# Substitution trials on a minibinder against a Deinococcus oregonensis oxidoreductase

Target, an SDR family NAD(P)-dependent oxidoreductase from Deinococcus oregonensis: MNQGVYVVVGAGPGIGLSTAERFAQEGFPVALLARSADKLKGDQARLQAQGRLVEIFPVDAGDPAGLRAALQAVEAQLGSIQVLHYNAVGVHFGSAQALTPENLEADLKVGVVGAQVAVQAVLPGLRTRGGTLLFTGGGAAFGPSVQAATLSVQKAALRNLVLSLAASLEGSPVRVGTVTVSTAVQPGSVAREIAELFWQLHKGAQTGAELLFPAPQSRVETP

Starting binder, 63 residues: YYYSEGDIVYIFDLGVEEIKKYADTKTEEELLEIVKKHQKKYGLNPSDNEAKAVLALIMKKLR

Here is the predicted structure of the unmutated complex.
């Protein structure tokens, strides 16, 4: 049976593209969603030269109608989506006291609302066929980022949304997973290590929905 | 492109290394332009106020 489609919303040169490559190596057709087709054309050509089926879909992850339309276009062009990977985050630097409500809203639309829009677009099909919802989290979920306050707000909100989705979909044919990344991600080996964690979450090789990168130091857990 | 949090931290760390080359020889205004140019290279396009916030973080890390 042919693989369904892997789609990444928020393709970029680190985690997004490395994870897409990891799934392509397993035979998945790949859809790359990001704002600028020009930046993705070189990456598409490189993967196509390796014999991979890769298509790009320009879209603003903060535009709900556009995002729904792009995901419909993925299915029309490549087939049923089996894996949705949400990797987009909004970026405005500044302290919490300097953060404008407009920038916070715009960033939340990208890093939180867009994730739910994408989930709702693909979930009916995933519930029927089985599949996986994957999310790139961040260590900013656990505390403030003094000069990047929206990042902490977005990652905290996203983490709770993901855990809530995992709880509500427990027992269904849909897996939910997130990698909470608490380090700088150099393209290459670090990004590939994280991509492997996303592959493991898709395969269901672990307990629970959340993996931490780097892995935490071993401790005796209280129940 | 979209960047994850980890990609953004990496881009920031590269900015620290770039500013380190000039911190002893350039004015604050010149360093702000270097930050803006660095961030624009990765498609982040900061406002003037955002660039000041980024430079403040870089200088704190260099201390």
């Amino acid at each position: 049976m042919n693989q369904g489609v892997y789609v990444v919303v928020g393709a970029g040169p680190g985690i997004g593209l490395s994870t897409a490559e990891r799934f392509a190596q397993e035979g998945f057709p790949v859809a790359l969603l990001a704002r600028s087709a020009d930046k993705l054309k070189g990456d598409q050509a490189r993967l196509q030269a390796q014999g991979r089926l890769v298509e790009i879909f320009p879209v603003d992850a903060g535009d709900p109608a556009g995002l729904r339309a792009a995901l419909q276009a993925v299915e029309a062009q490549l087939g049923s989506i089996q894996v949705l990977h949400y990797n987009a985050v909004g970026v405005h630097f500044g302290s919490a006291q300097a953060l404008t409500p407009e920038n916070l809203e715009a960033d939340l639309k990208v890093g939180v609302v867009g994730a739910q829009v994408a989930v709702q677009a693909v979930l009916p099909g995933l519930r029927t066929r089985g599949g996986t919802l994957l999310f790139t989290g961040g260590g900013a979920a656990f505390g403030p980022s003094v000069q990047a306050a929206t990042l902490s707000v977005q990652k905290a909100a996203l983490r709770n949304l993901v855990l809530s989705l995992a709880a509500s979909l427990e027992g269904s044919p849909v897996r939910v997973g997130t990698v909470t990344v608490s380090t700088a991600v150099q393209p290459g080996s670090v990004a590939r290590e994280i991509a492997e964690l996303f592959w493991q979450l898709h395969k269901g090789a672990q307990t629970g929905a959340e993996l931490l990168f780097p892995a935490p130091q071993s401790r005796v857990e209280t129940p | 492109y979209y960047y994850s949090e980890g990609d953004i931290v990496y881009i920031f760390d590269l900015g620290v290394e770039e500013i380190k080359k000039y911190a002893d020889t350039k004015t604050e205004e010149e360093l702000l332009e270097i930050v803006k140019k660095h961030q624009k290279k990765y498609g982040l396009n900061p406002s003037d106020n955002e660039a000041k916030a980024v430079l403040a973080l870089i200088m704190k890390k260099l201390r």

The site consists mostly of target loops. The binder's opening loop lays Tyr1, Tyr2 and Tyr3 around target Gly10 to Pro13, with the first two also reaching target Arg35. Binder helix 1 touches target Gly138 to Ala140 and Ala184 to Pro187, while helix 3 meets target His92, Phe93 and Gln147.

Every structure and outcome here is computed, with nothing measured in an experiment. Each trial makes one substitution in the parent, the best design so far, and is judged against it.

## Trial 1: glutamate 50 to isoleucine

Predicted affinity decreases. In the parent, binder Glu50 on helix 3 rests against target His92 and Phe93 and hydrogen bonds to the Phe93 backbone. An isoleucine side chain cannot form that bond, a plausible cost, though the variant's placement is too uncertain to show its contacts. Glu50 stays.

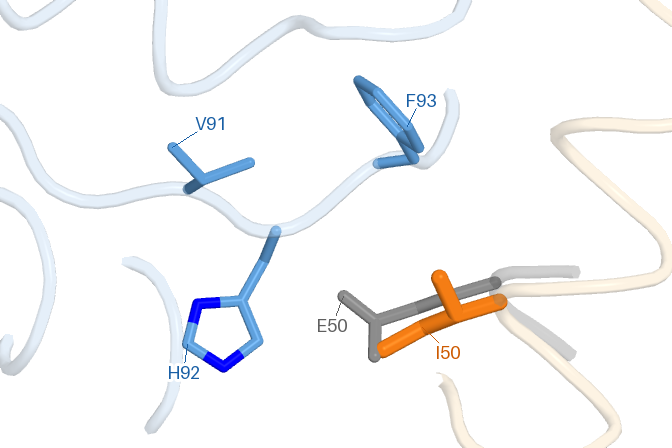
Glutamate 50 to isoleucine beside target Val91, His92 and Phe93, with the old side chain gray, the new one orange and the target blue. In every panel, a dashed line is a polar contact in that particular model; the text counts only contacts that most of the models share.

## Trial 2: glycine 6 to phenylalanine

The substitution decreases predicted affinity and is dropped. Binder Gly6, in helix 1, comes close enough to target Val185 for their backbones to hydrogen bond. The variant has no reliable pose, but a benzyl group is probably too bulky for so close an approach.

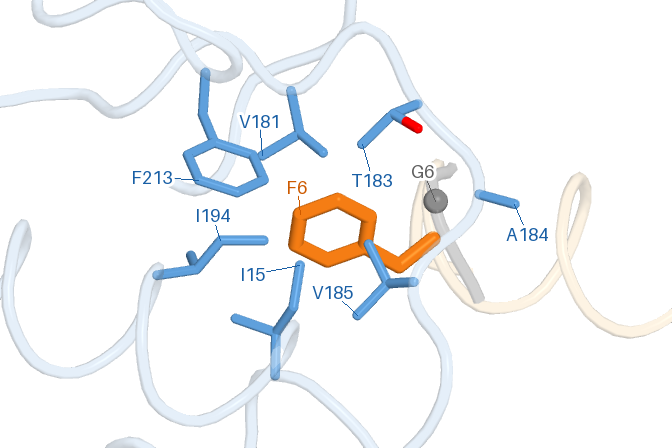
Glycine 6 to phenylalanine, overlaid on the parent's pose, near target Ile15, Val181 and Val185.

## Trial 3: glutamate 5 to methionine

Predicted affinity decreases, so the parent stands. Binder Glu5, in helix 1, contacts target Gly138, Ala140 and Leu151 and hydrogen bonds to the backbones of Gly139 and Ala140. Methionine offers similar length without the carboxylate, which suggests that the polar tip matters. Its own contacts cannot be assigned with confidence.

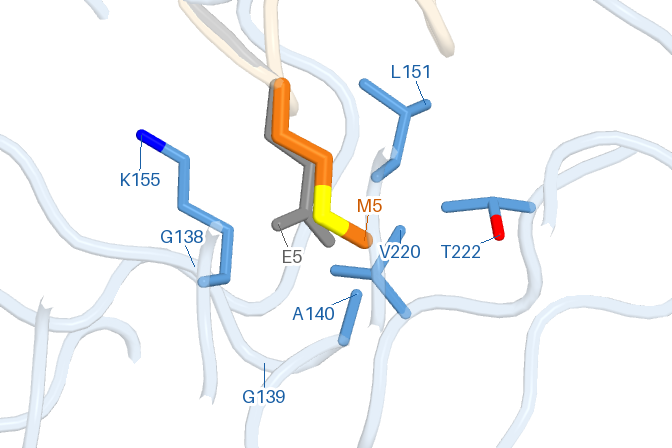
Glutamate 5 to methionine among target Gly138, Gly139, Ala140, Leu151 and Lys155.

## Trial 4: valine 9 to methionine

Predicted affinity is about the same. Binder Val9, on helix 1, touches target Ala184, and the longer methionine also reaches Thr183. This extra contact from a flexible chain seems to add little, and the substitution is not carried forward.

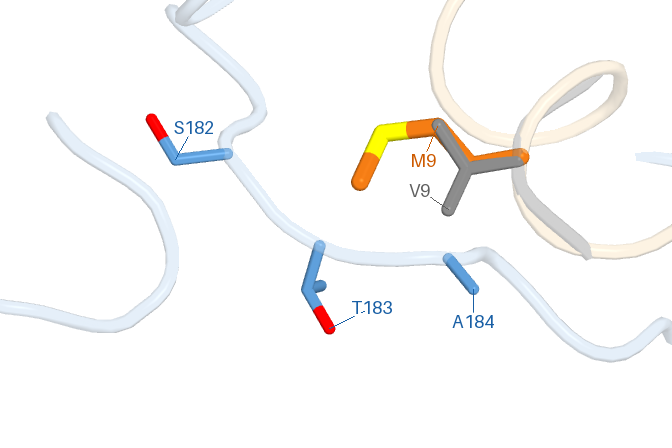
Valine 9 to methionine next to target Ser182, Thr183 and Ala184.

## Trial 5: aspartate 7 to glutamate

Predicted affinity increases greatly, and the variant becomes the parent. Binder Asp7, in helix 1, only grazes target Gly14, Ile15 and Val185. Glu7 settles against Gly14 and Val185 and hydrogen bonds to the Ile15 backbone. The added methylene probably brings the carboxylate within reach of a backbone amide at the start of a target helix, a favorable place for negative charge. The gain comes although binder Tyr2 loses its hydrogen bond to target Asp60 and binder Tyr10 leaves target Ala184.

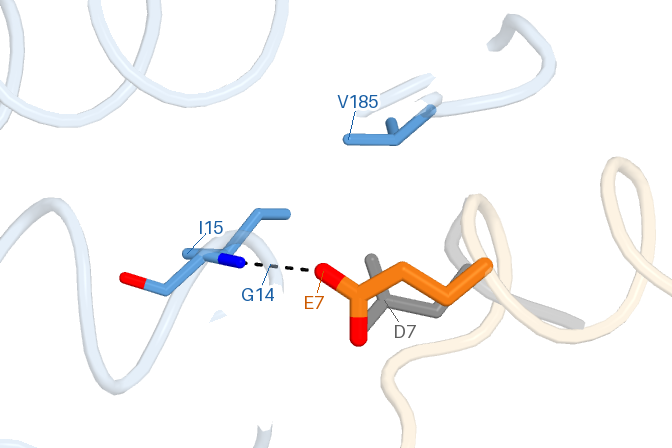
Aspartate 7 to glutamate with target Gly14, Ile15 and Val185.

## Trial 6: glutamate 7 to histidine

A large decrease in predicted affinity follows, and Glu7 is retained. The variant cannot be placed reliably on the target. A mostly neutral imidazole ring likely fails to reproduce the carboxylate's hydrogen bond to the backbone of target Ile15.

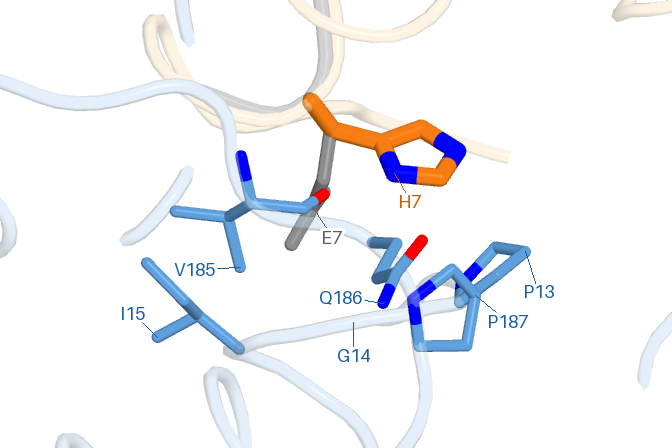
Glutamate 7 to histidine near target Pro13 to Ile15 and Val185 to Pro187.

## Trial 7: tyrosine 42 to glutamine

Predicted affinity decreases sharply. Binder Tyr42, on helix 2, only brushes target Lys39, and glutamine makes no consistent target contact. Elsewhere, binder Glu5 loses its hydrogen bond to target Gly139. These changes hardly explain so large an effect; the ring may instead support the binder's own fold. The parent keeps Tyr42.

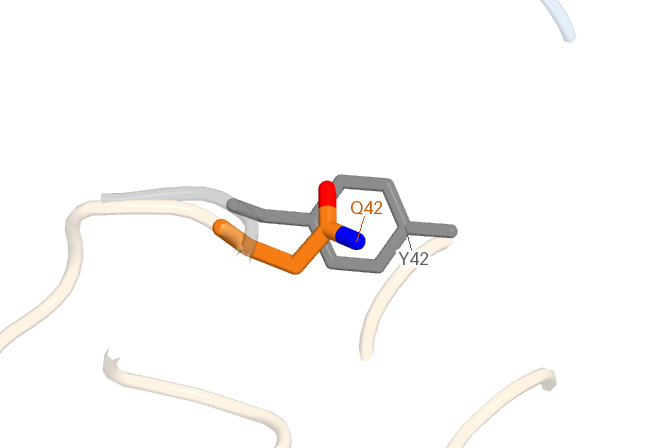
Tyrosine 42 to glutamine, with no target residue near enough to draw.

## Trial 8: valine 54 to alanine

Predicted affinity decreases, and valine stays. Either residue at this helix 3 position touches target Phe93, but with alanine, binder Glu50 loses both its packing and its hydrogen bond there. Binder Tyr10 trades contact with target Pro187 for a hydrogen bond to Gln186, and binder Phe12 gains target Phe93 and Gln147. Valine's bulk may keep helix 3 seated so that Glu50 can engage.

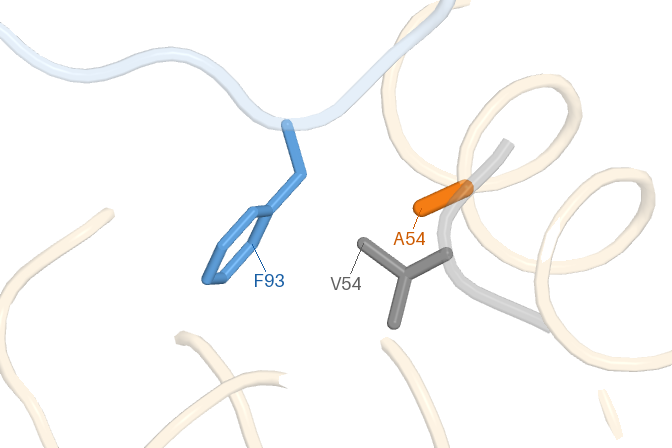
Valine 54 to alanine beside target Phe93.

## Trial 9: glycine 6 to serine

Here predicted affinity decreases greatly. Serine keeps the backbone hydrogen bond to target Val185 and adds packing against Val181 and Val185, but the wider interface shifts. Binder Tyr2 and Tyr10 gain hydrogen bonds to target Asp60 and Gln186, while binder Glu5 loses its bond to target Gly139, and binder Tyr10 and Glu50 lose packing on target Pro187 and Phe93. Together with the phenylalanine result, this suggests that even a small side chain disturbs the fit. Gly6 remains.

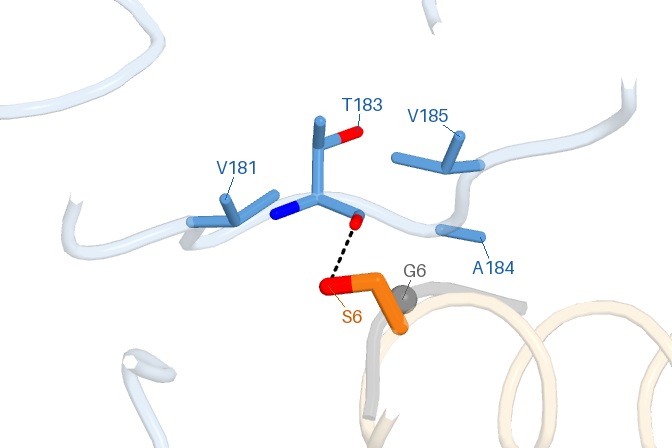
Glycine 6 to serine among target Val181, Thr183, Ala184 and Val185.

## Trial 10: glutamine 39 to tyrosine

Predicted affinity increases, and Tyr39 joins Glu7 in the parent. Binder Gln39, on helix 2, scarcely reaches target Phe93, whereas tyrosine lies against it, plausibly burying more of that aromatic surface. Binder Pro46 also gains contact with target Phe93, and binder Phe12 with target Gln147. The bond from binder Glu5 to target Gly139 disappears here too, so its loss alone is unlikely to explain trials 7 and 9.

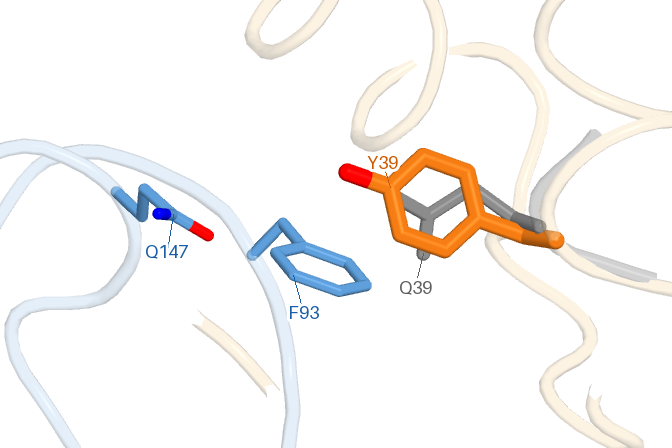
Glutamine 39 to tyrosine with target Phe93 and Gln147.

## Trial 11: valine 9 to tyrosine

The substitution increases predicted affinity and is carried forward. Where valine touches only target Ala184, binder Tyr9 also contacts target Gln147 and Leu151 and hydrogen bonds to Ser145. Methionine made little difference here, so length alone seems insufficient. A rigid ring ending in a hydroxyl probably suits this mix of nonpolar and polar partners.

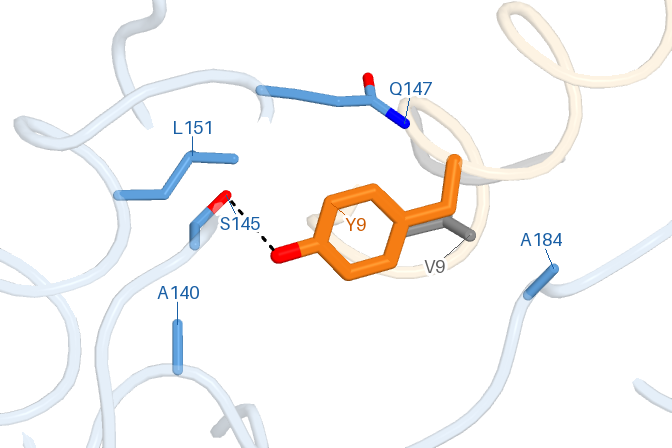
Valine 9 to tyrosine among target Ser145, Gln147, Leu151 and Ala184.

## Trial 12: glutamate 50 to arginine

Predicted affinity decreases steeply, leaving the parent unchanged. Arginine still touches target His92 but loses glutamate's packing on target Phe93 and the hydrogen bond to its backbone. That bond presumably needs an acceptor, and arginine's side chain is a donor.

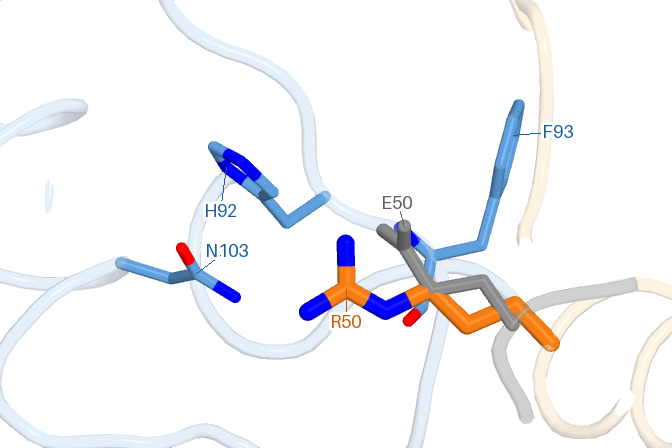
Glutamate 50 to arginine near target His92, Phe93 and Asn103.

## Trial 13: alanine 53 to isoleucine

The result is a decrease in predicted affinity. Binder Ala53, on helix 3, is in marginal contact with target Gly94. Isoleucine packs against it, and binder Glu5 regains its bond to target Gly139. These added contacts do not explain the decrease. Ala53 is kept.

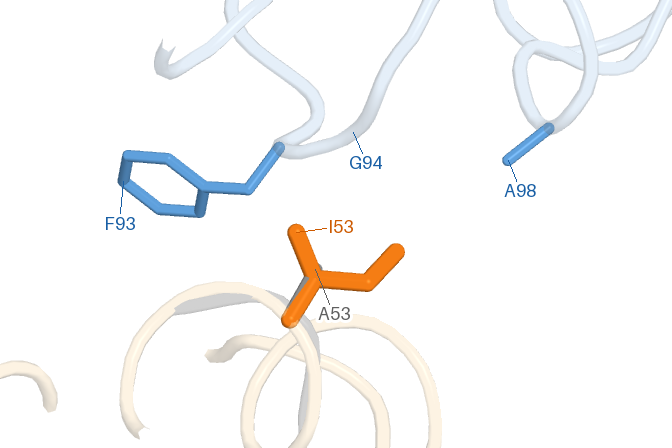
Alanine 53 to isoleucine beside target Phe93, Gly94 and Ala98.

## Trial 14: glutamate 7 to proline

Predicted affinity decreases greatly, and the variant is set aside. No dependable pose emerges. Proline removes the carboxylate that bonds to the backbone of target Ile15 and may also distort helix 1. Since histidine fares similarly, the missing carboxylate is the simpler shared explanation.

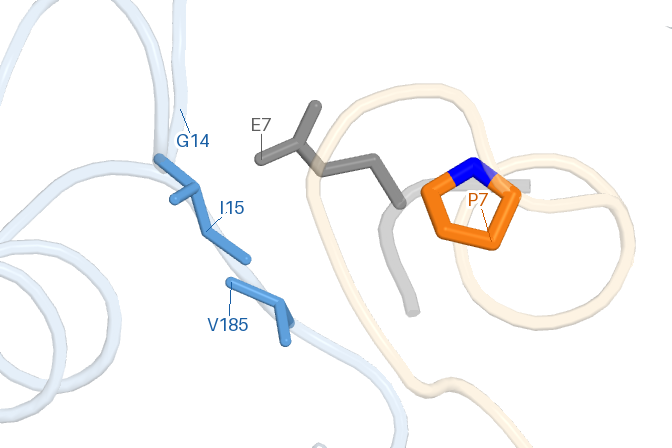
Glutamate 7 to proline, overlaid on the parent's pose, with target Gly14, Ile15 and Val185.

## Trial 15: glutamate 50 to lysine

Lysine brings a large decrease in predicted affinity. It touches target Phe93 but loses His92 and the backbone hydrogen bond. Binder Tyr9 also leaves target Leu151, while binder Glu5 regains its bond to target Gly139 and binder Leu57 reaches target Val146. Isoleucine, arginine and lysine all lack a side-chain acceptor, and charge reversal may add a further penalty. Glu50 stays.

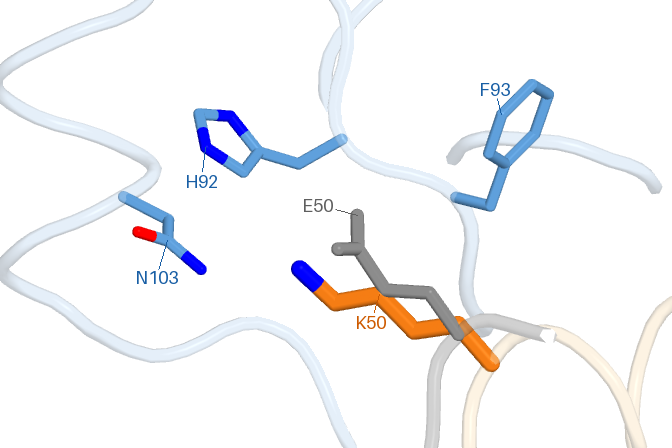
Glutamate 50 to lysine near target His92, Phe93 and Asn103.

## Trial 16: tyrosine 2 to arginine

Predicted affinity decreases. Binder Tyr2, in the opening loop, nestles among target Gly10, Ala34, Arg35, Ala61 and Ala88, with hydrogen bonds to the backbones of Ala11 and Ala61. Arginine contacts target Gly10, Ala88 and Val110 and forms a salt bridge with Asp60, but loses both bonds and sits close to the positive target Arg35. The salt bridge apparently cannot repay the lost fit and likely repulsion, and Tyr2 is retained.

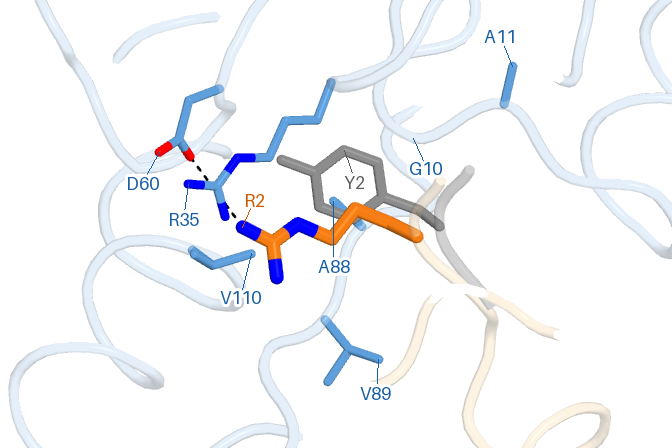
Tyrosine 2 to arginine among target Gly10, Ala11, Arg35, Asp60 and Ala88.

## Trial 17: tyrosine 42 to phenylalanine

Predicted affinity is essentially unchanged, and the parent stands. Both rings only skim target Lys39. Set beside the glutamine result, this suggests that the ring matters at binder position 42 and the hydroxyl is dispensable.

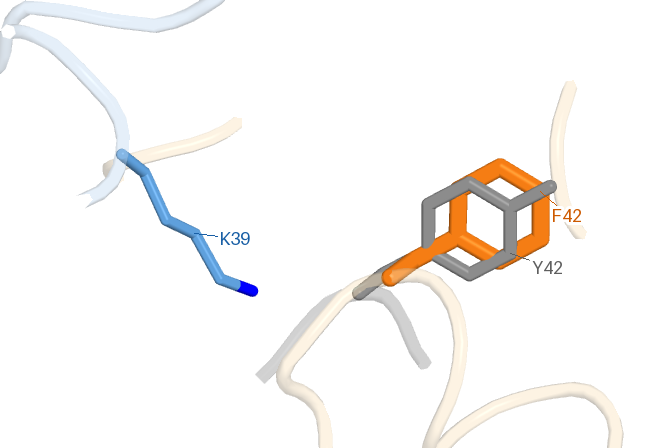
Tyrosine 42 to phenylalanine beside target Lys39.

## The final design

The best design carries aspartate 7 to glutamate, valine 9 to tyrosine and glutamine 39 to tyrosine. Its predicted affinity is far higher than that of the starting binder, and its interface is modelled with confidence.

Final binder: YYYSEGEIYYIFDLGVEEIKKYADTKTEEELLEIVKKHYKKYGLNPSDNEAKAVLALIMKKLR

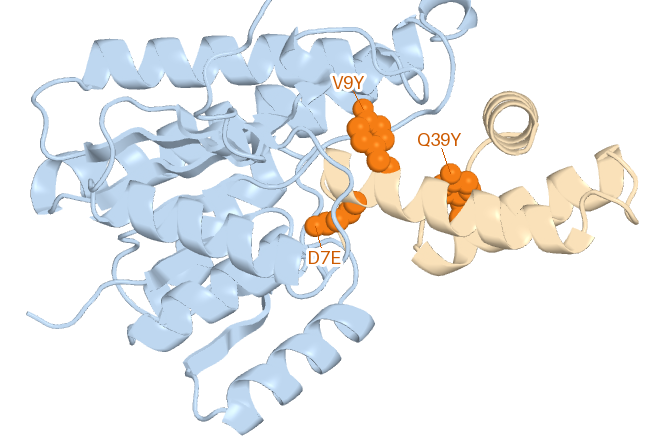
The final complex, with the target pale blue, the binder pale orange and the substituted Glu7, Tyr9 and Tyr39 as orange spheres.

## What this target wants from a binder

The predictions favor glutamates at binder positions 5, 7 and 50, hydrogen bonded to the backbones of target Ala140, Ile15 and Phe93. Reach appears to matter as well as charge, since aspartate does far less well at position 7. Glycine is preferred at position 6, where the binder's backbone meets that of target Val185.

Aromatic side chains carry much of the remaining modelled interface. The binder's Tyr1 and Tyr10 make several contacts but are untested. Tyrosine is favored at position 2 near target Ala61, at position 9 between target Ser145 and Ala184, and at position 39 against target Phe93, which binder Val54 also touches. Position 42 favors a ring despite little target contact.

The predictions argue against a side chain at binder position 6, positive charge at 2 or 50, the tested replacements of the three glutamates, shrinking Val54 to alanine and enlarging Ala53 to isoleucine. Added contact alone does not reliably increase predicted affinity.